# Reshaping a minibinder against arsenate reductase

The surface of arsenate reductase that this binder covers is made largely of loops rich in charged side chains, along with the beginning of a helix. The binder, a helical protein of 74 residues, meets it mainly with its second and third helices.

Target sequence: MTTTIYHNPNCGTSRNVLALIRNSGEEPEVIEYLKTPPSRERLVALIAAMGIPVHDLLRRKGTPYDELGLDDPKFSDDELIDLMLAHPILINRPIVETPLGTRLCRPSEAVLEILPNPQQGEFRKEDGERVVDADGRRVNESAAR

Starting binder sequence: QLLYYGYYNYDGRYYDFYYLYQNDPAFRRKFRRRQRRRRQLRRQQGGQQTLQDELMDIDEDIDEMMDEIAYALQ

Co-folded model of the target and the binder:
Amino acid sequence: MTTTIYHNPNCGTSRNVLALIRNSGEEPEVIEYLKTPPSRERLVALIAAMGIPVHDLLRRKGTPYDELGLDDPKFSDDELIDLMLAHPILINRPIVETPLGTRLCRPSEAVLEILPNPQQGEFRKEDGERVVDADGRRVNESAAR
Amino acid sequence: QLLYYGYYNYDGRYYDFYYLYQNDPAFRRKFRRRQRRRRQLRRQQGGQQTLQDELMDIDEDIDEMMDEIAYALQ
Repeated sequence: MTTTIYHNPNCGTSRNVLALIRNSGEEPEVIEYLKTPPSRERLVALIAAMGIPVHDLLRRKGTPYDELGLDDPKFSDDELIDLMLAHPILINRPIVETPLGTRLCRPSEAVLEILPNPQQGEFRKEDGERVVDADGRRVNESAAR
Repeated sequence: QLLYYGYYNYDGRYYDFYYLYQNDPAFRRKFRRRQRRRRQLRRQQGGQQTLQDELMDIDEDIDEMMDEIAYALQ
């Protein structure tokens, strides 16, 4: 029933996703995971629900990824998860959880695939790019099929 | 500065970014507009903008725009 976003307010993608959730008429639970990291059990559950490889959740640039040598295929999933918990900046963002699914929402409009309610009007990203028109429809609908 | 960061794209899309930036004026204008808007937002919030902040913004916009293209093609 509740939409949750694992949010970084310094990330443009994360801000656009939060705004898209709000443009559907929902106020999500906002977790600033850099301040309040998820428990290990919670992070494991999120990754499982996203259905992606653990390594695909890693954020590289602006993090200790290279210093930690995370390209090395010897790292197990458990080791990568423990490193994310020790260094929450490594967790890519935003992760959104709704009754319809859990996704790493990159690009921002990927969140539209798991929002239970329609967009309530035109939406523009912070850079002025229109994603949703005044009727609540995606502007480039080829991927919406 | 763009060419420098195009070579370090994390997802291996830096060749696609470089090609579009050089050959698609609309793509180039969109990228430059996003960068200007990020700089404007940082100034409006009263924070001092470091070179590291600017470099991270470039990387983030490259990734976001390339993700947008990949998503639209699905």

Structures and binding changes alike come from a computational model that assesses predicted interfaces, not from measurement. Every swap is made in the binder, and each mutant is compared with the current lead, the best design up to that point.

## 1. Positions 64 and 68

With glutamate 64 to leucine and glutamate 68 to tryptophan, the predicted hold on the target is far looser than the starting design's. Both glutamates, on helix 3, form salt bridges with target Lys125, and Glu68 also rests against target Pro107. The mutant has no reliable bound position. Hydrophobic side chains cannot pair with a lysine's charge, a plausible cause, though the two swaps cannot be separated.

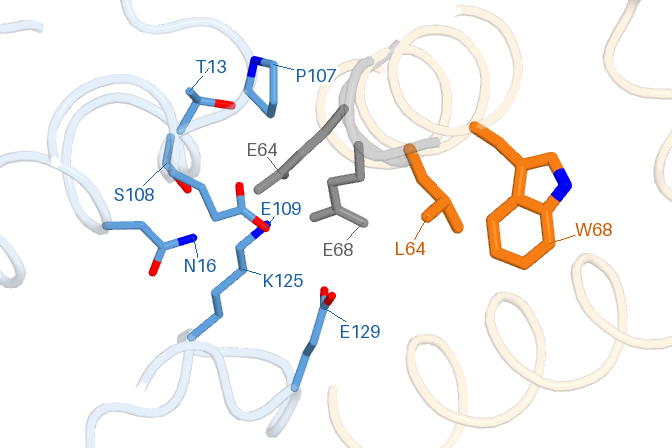
Glutamate 64 to leucine and glutamate 68 to tryptophan near target Pro107 and Lys125, with old side chains gray, new ones orange and target residues blue. In every panel, a dashed line is a polar contact in that particular model; the discussion ignores those that don't recur across predictions.

## 2. Position 74

Were the binder to take on glutamine 74 to histidine, the expected result would be essentially no change in binding. Neither side chain makes lasting contact with the target from this terminal position. Elsewhere, binder Arg37 comes near target Arg124, a like charge, at no evident cost. The current lead stays.

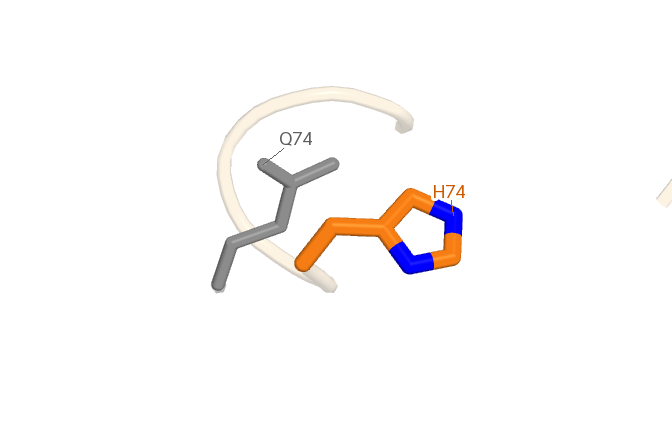
Glutamine 74 to histidine, with no target residue close enough to draw.

## 3. Positions 60, 68 and 71

The model suggests that glutamate 60 to proline, glutamate 68 to lysine and tyrosine 71 to asparagine leave affinity far lower. Binder Glu60 pairs with target Arg93, while binder Tyr71 lies across target Pro107, Glu109, Ala110 and Glu113. The mutant cannot be placed with confidence. Any swap could contribute: proline disrupts helices, lysine would repel target Lys125, and asparagine lacks a broad ring.

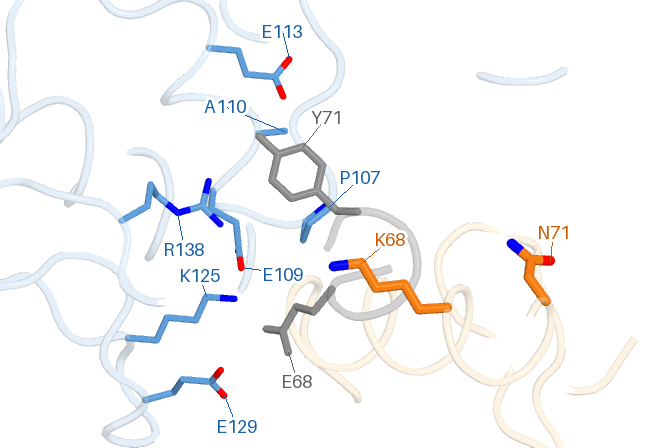
Tyrosine 71 to asparagine and glutamate 68 to lysine, laid onto the earlier pose near target Pro107, Glu113 and Lys125.

## 4. Position 34

Judged against the current lead, the arginine 34 to alanine mutant has a looser predicted hold. From helix 2, Arg34 forms salt bridges with target Asp127 and Glu129, despite the positive target Lys125 nearby. Alanine has neither the reach nor the charge to do so, which probably explains why no clear binding arrangement emerges.

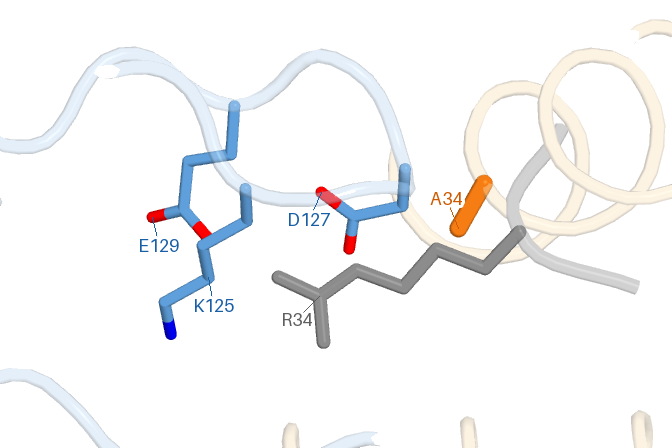
Arginine 34 to alanine near target Lys125, Asp127 and Glu129.

## 5. Positions 9 and 68

Taking on asparagine 9 to tyrosine and glutamate 68 to aspartate brings a large predicted loss of binding. Asn9, on helix 1, has no regular target partner, and the mutant's placement is uncertain. Aspartate keeps the charge but is one carbon shorter, so it might fall short of target Lys125. An indirect effect of the new tyrosine is also possible.

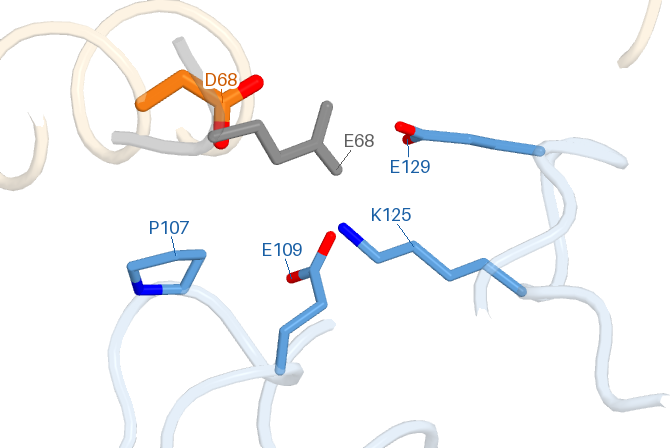
Glutamate 68 to aspartate near target Pro107 and Lys125.

## 6. Position 38

The model suggests that arginine 38 to tyrosine leaves affinity much lower. Arg38, on helix 2, sits near target Arg15, so removing its charge might seem helpful, yet the mutant finds no dependable pose. That contact does not explain the loss, though positive charge may matter this close to the target's acidic loop.

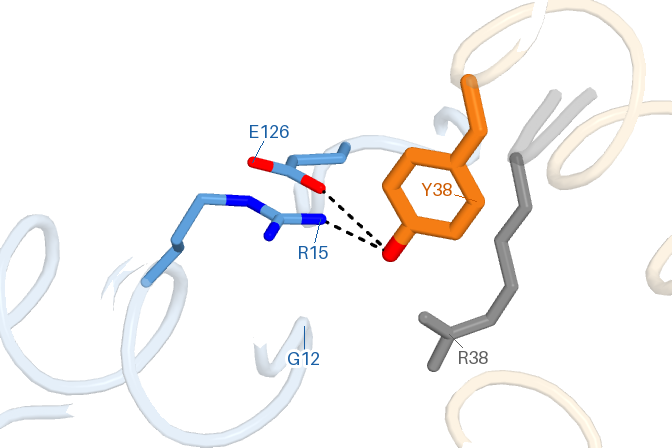
Arginine 38 to tyrosine near target Arg15 and Glu126.

## 7. Positions 33 and 68

With arginine 33 to glutamate and glutamate 68 to alanine, the computed hold is looser than the current lead's. Binder Arg33 hydrogen-bonds to the backbone of target Asp127, and the mutant has no trustworthy placement. An acid facing the acidic loop could be responsible, as could losing Glu68's bridge to target Lys125.

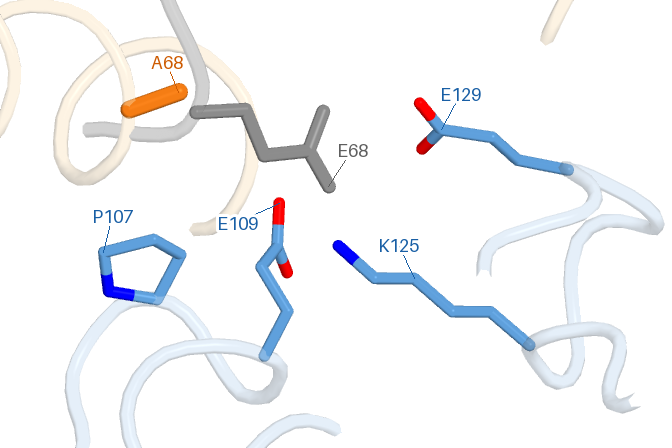
Glutamate 68 to alanine near target Pro107 and Lys125.

## 8. Position 41

Were the binder to adopt leucine 41 to phenylalanine, the modelled result would be a loss of binding. Leu41, on helix 2, only grazes target Arg15 and Glu126. With phenylalanine, the binding arrangement becomes uncertain. The rigid ring may crowd this edge, but such light contacts offer little explanation.

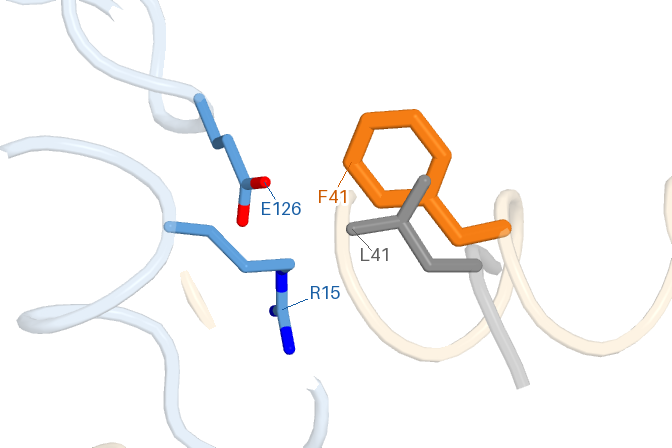
Leucine 41 to phenylalanine near target Arg15 and Glu126.

## 9. Positions 59 and 68

The model suggests that aspartate 59 to alanine with glutamate 68 to valine leaves affinity far lower. Binder Asp59 leans on target Lys61 and pairs with its charge, while Glu68 bridges to target Lys125. The mutant, which cannot be docked reliably, lacks both acids. Losing anchors at separate points on helix 3 is a likely cause.

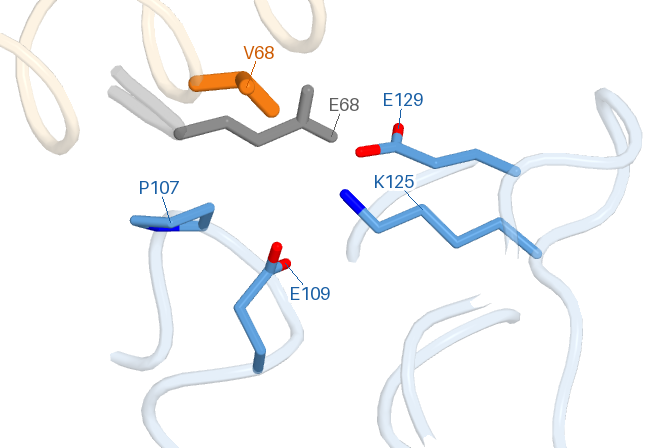
Glutamate 68 to valine near target Pro107 and Lys125.

## 10. Positions 34 and 38

The mutant combining arginine 34 to glutamine and arginine 38 to threonine has a far looser predicted hold than the current lead. Its position on the target is unresolved. Neutral polar side chains can hydrogen-bond, but cannot reproduce Arg34's salt bridges to target Asp127 and Glu129. The result agrees with the earlier single swaps at both positions.

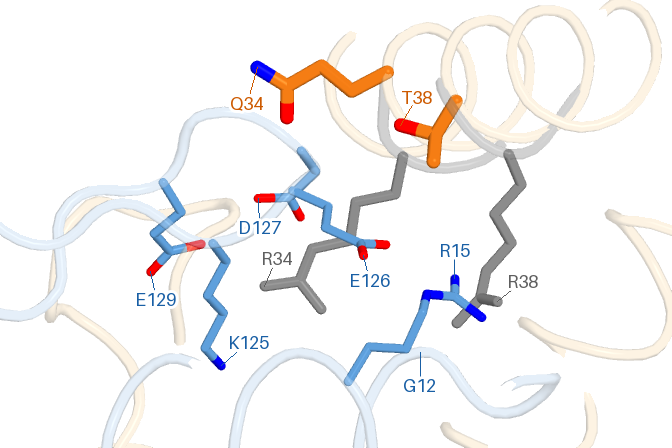
Arginine 34 to glutamine and arginine 38 to threonine, laid onto the earlier pose near target Arg15, Asp127 and Glu129.

## 11. Position 34

Adopting arginine 34 to glutamate would bring a large computed loss of binding. Glutamate could in principle pair with target Lys125, but it also faces target Asp127 and Glu129, and no convincing pose results. The loss exceeds alanine's, suggesting that reversing the charge adds repulsion to the cost of the missing bridges.

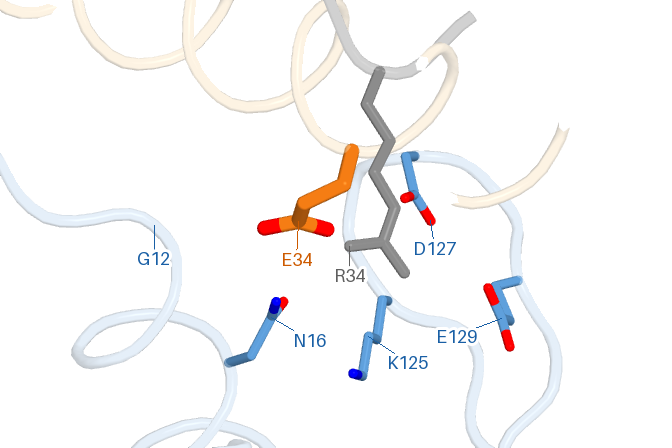
Arginine 34 to glutamate, laid onto the earlier pose near target Lys125, Asp127 and Glu129.

## 12. Positions 12 and 43

The model suggests that glycine 12 to leucine with arginine 43 to glutamine leaves affinity higher than before. Neither binder position touches the target consistently, before or after, so direct contacts do not explain the gain. Leucine favors helices more than glycine and may steady helix 1, but neither swap is tested alone. This mutant becomes the current lead.

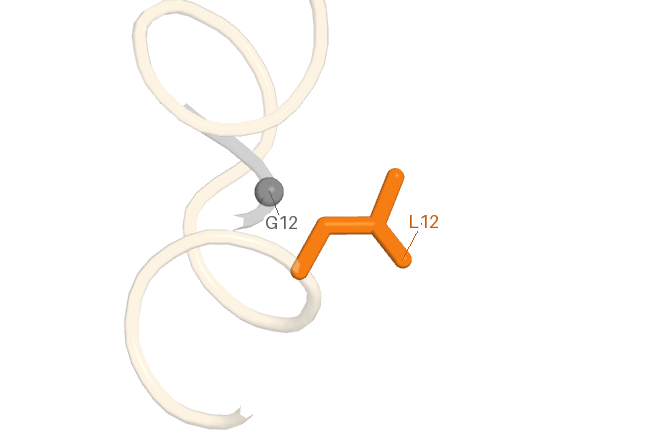
Glycine 12 to leucine, with no target residue close enough to draw.

## 13. Positions 8, 37 and 68

Against this new lead, tyrosine 8 to lysine, arginine 37 to methionine and glutamate 68 to tryptophan give a far looser predicted hold. Binder Tyr8 has no stable target contact, Arg37 rests on target Asp127 and Gly128, and Glu68 still pairs with target Lys125. The mutant cannot be placed reliably, perhaps because hydrophobic side chains now face a highly charged loop.

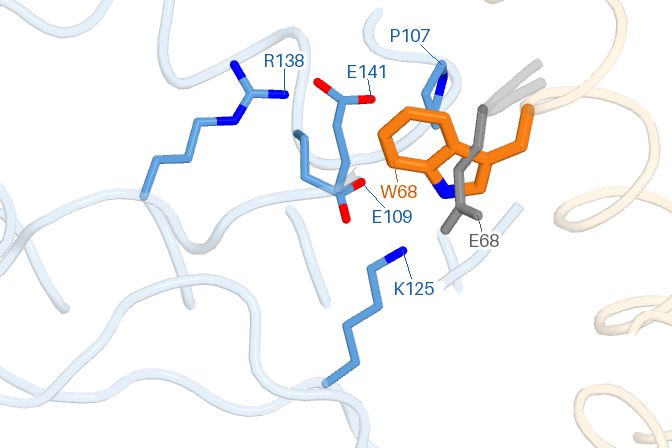
Glutamate 68 to tryptophan near target Pro107 and Lys125.

## 14. Position 71

Were the binder to take on tyrosine 71 to isoleucine, the expected result would be a large loss of binding. In the current lead, Tyr71 covers target Pro107, Ala110 and Glu113, and hydrogen-bonds to Glu113. Isoleucine reaches only Pro107. The binder shifts, losing other contacts, including Glu60's hydrogen bond to the backbone of target Gly12. Hydrophobicity alone seems insufficient here.

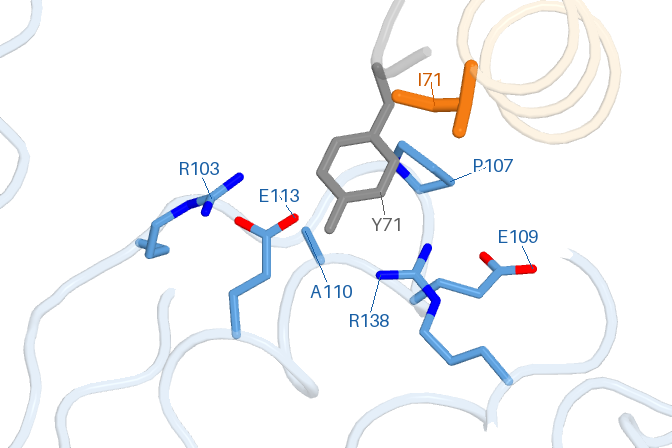
Tyrosine 71 to isoleucine near target Pro107, Ala110 and Glu113.

## 15. Positions 10, 64 and 68

The model suggests that tyrosine 10 to leucine, glutamate 64 to aspartate and glutamate 68 to alanine leave affinity much lower. Binder Tyr10 lies against target Arg60. Glu64 now hydrogen-bonds to target Thr13 and Ser108 and shares target Lys125 with Glu68. No well-defined pose survives. Shorter side chains may fail to span these gaps, though their individual costs are unknown.

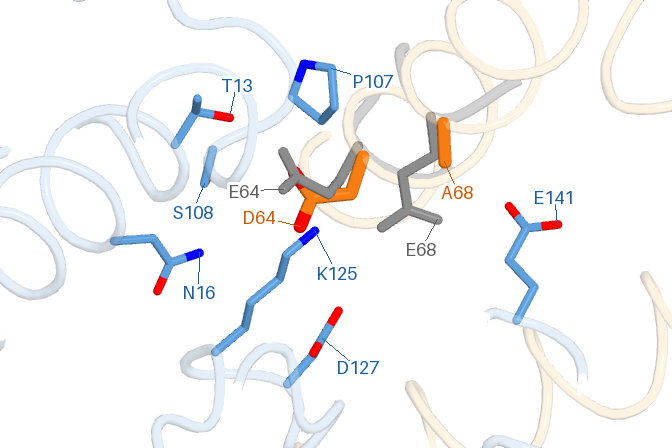
Glutamate 64 to aspartate and glutamate 68 to alanine, laid onto the earlier pose near target Thr13, Ser108 and Lys125.

## 16. Positions 58 and 71

With isoleucine 58 to methionine and tyrosine 71 to phenylalanine, the modelled hold is looser than the current lead's. Binder position 58 makes no lasting target contact either way. Phe71 covers target Pro107, Glu109, Ala110 and Glu113 but cannot hydrogen-bond to Glu113. The loss is milder than with isoleucine at 71, suggesting that ring and hydroxyl both help, although Met58 may contribute.

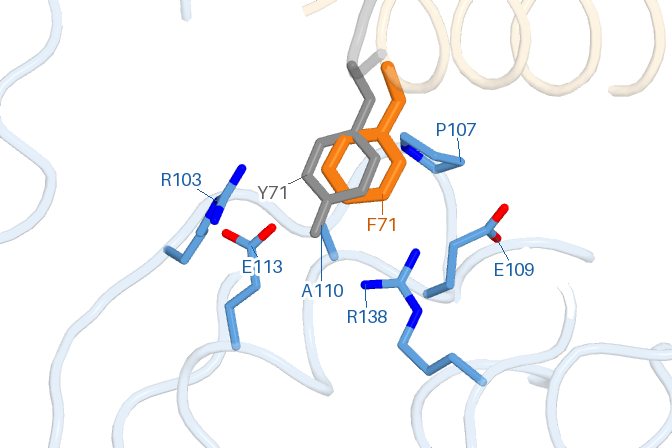
Tyrosine 71 to phenylalanine near target Pro107, Ala110 and Glu113.

## 17. Position 63

Were the binder to adopt aspartate 63 to glutamate, the predicted result would be an improvement in binding. Asp63, on helix 3, just brushes target Arg106, whereas Glu63 forms a salt bridge with it. The extra carbon apparently brings the same charge within reach. Binder Arg38 also gains a bridge to target Glu126, and binder Glu60 settles against target Cys11. This mutant becomes the current lead.

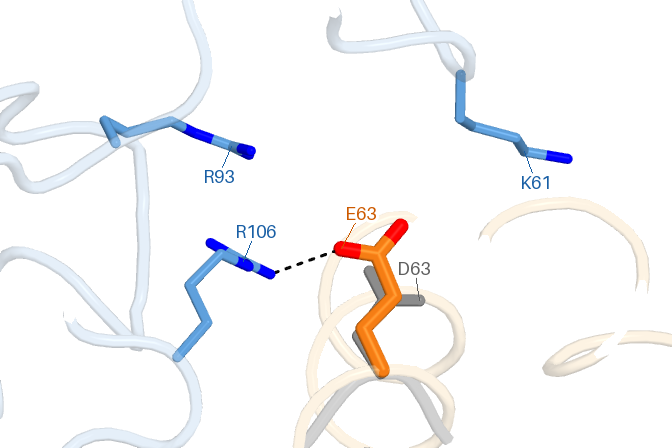
Aspartate 63 to glutamate near target Lys61, Arg93 and Arg106.

## 18. Positions 3, 61 and 69

The model suggests that leucine 3 to tyrosine, aspartate 61 to asparagine and isoleucine 69 to valine leave affinity higher than before. Binder positions 3 and 69 have no regular target partners in either form. Asp61 sits near target Asp127, and neutral Asn61 only skims it. Relief of that repulsion is plausible, but no mutant isolates it.

Elsewhere, binder Lys30 gains a bridge to target Glu129 as Arg34 loses one, and binder Tyr71 gains a hydrogen bond to target Arg138. All three swaps are kept.

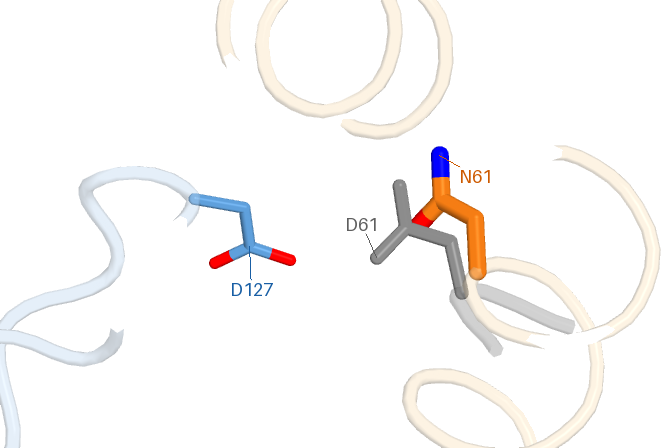
Aspartate 61 to asparagine near target Asp127.

## The resulting design

The best design overall is mutant 18, which carries the swaps from mutants 12 and 17 as well as its own. It is predicted to bind far better than the starting design, with a confidently modelled interface.

Final binder sequence: QLYYYGYYNYDLRYYDFYYLYQNDPAFRRKFRRRQRRRRQLRQQQGGQQTLQDELMDIDENIEEMMDEVAYALQ

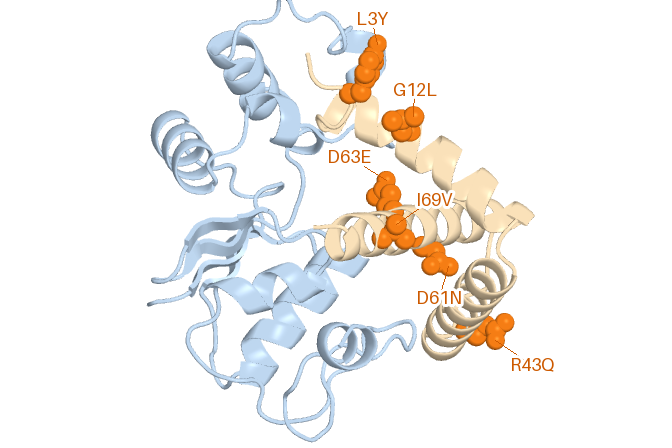
The whole final complex, with the target pale blue, the binder pale orange and side chains that differ from the start as orange spheres.

## What this target wants from a binder

The predictions favor positive charge on helix 2, facing the target's acidic loop. In the final design, binder Arg34 and Arg38 pair with target Asp127, and binder Lys30 and Arg33 with target Glu129. Single swaps support keeping both Arg34 and Arg38.

On helix 3, they favor acids long enough to reach their partners: Asp59 for target Lys61, Glu63 and Asp67 for target Arg106, and Glu64 and Glu68 for target Lys125. Every mutant replacing Glu68 loses predicted affinity, though each carries other swaps too. Position 71 appears to need tyrosine, whose ring covers the target around Pro107 and Ala110 while it hydrogen-bonds to target Glu113 and Arg138.

The predictions argue against neutralizing or reversing these charges, shortening the glutamates, replacing Tyr71 or putting phenylalanine at position 41. A neutral residue at binder position 61, beside target Asp127, is tentatively favored.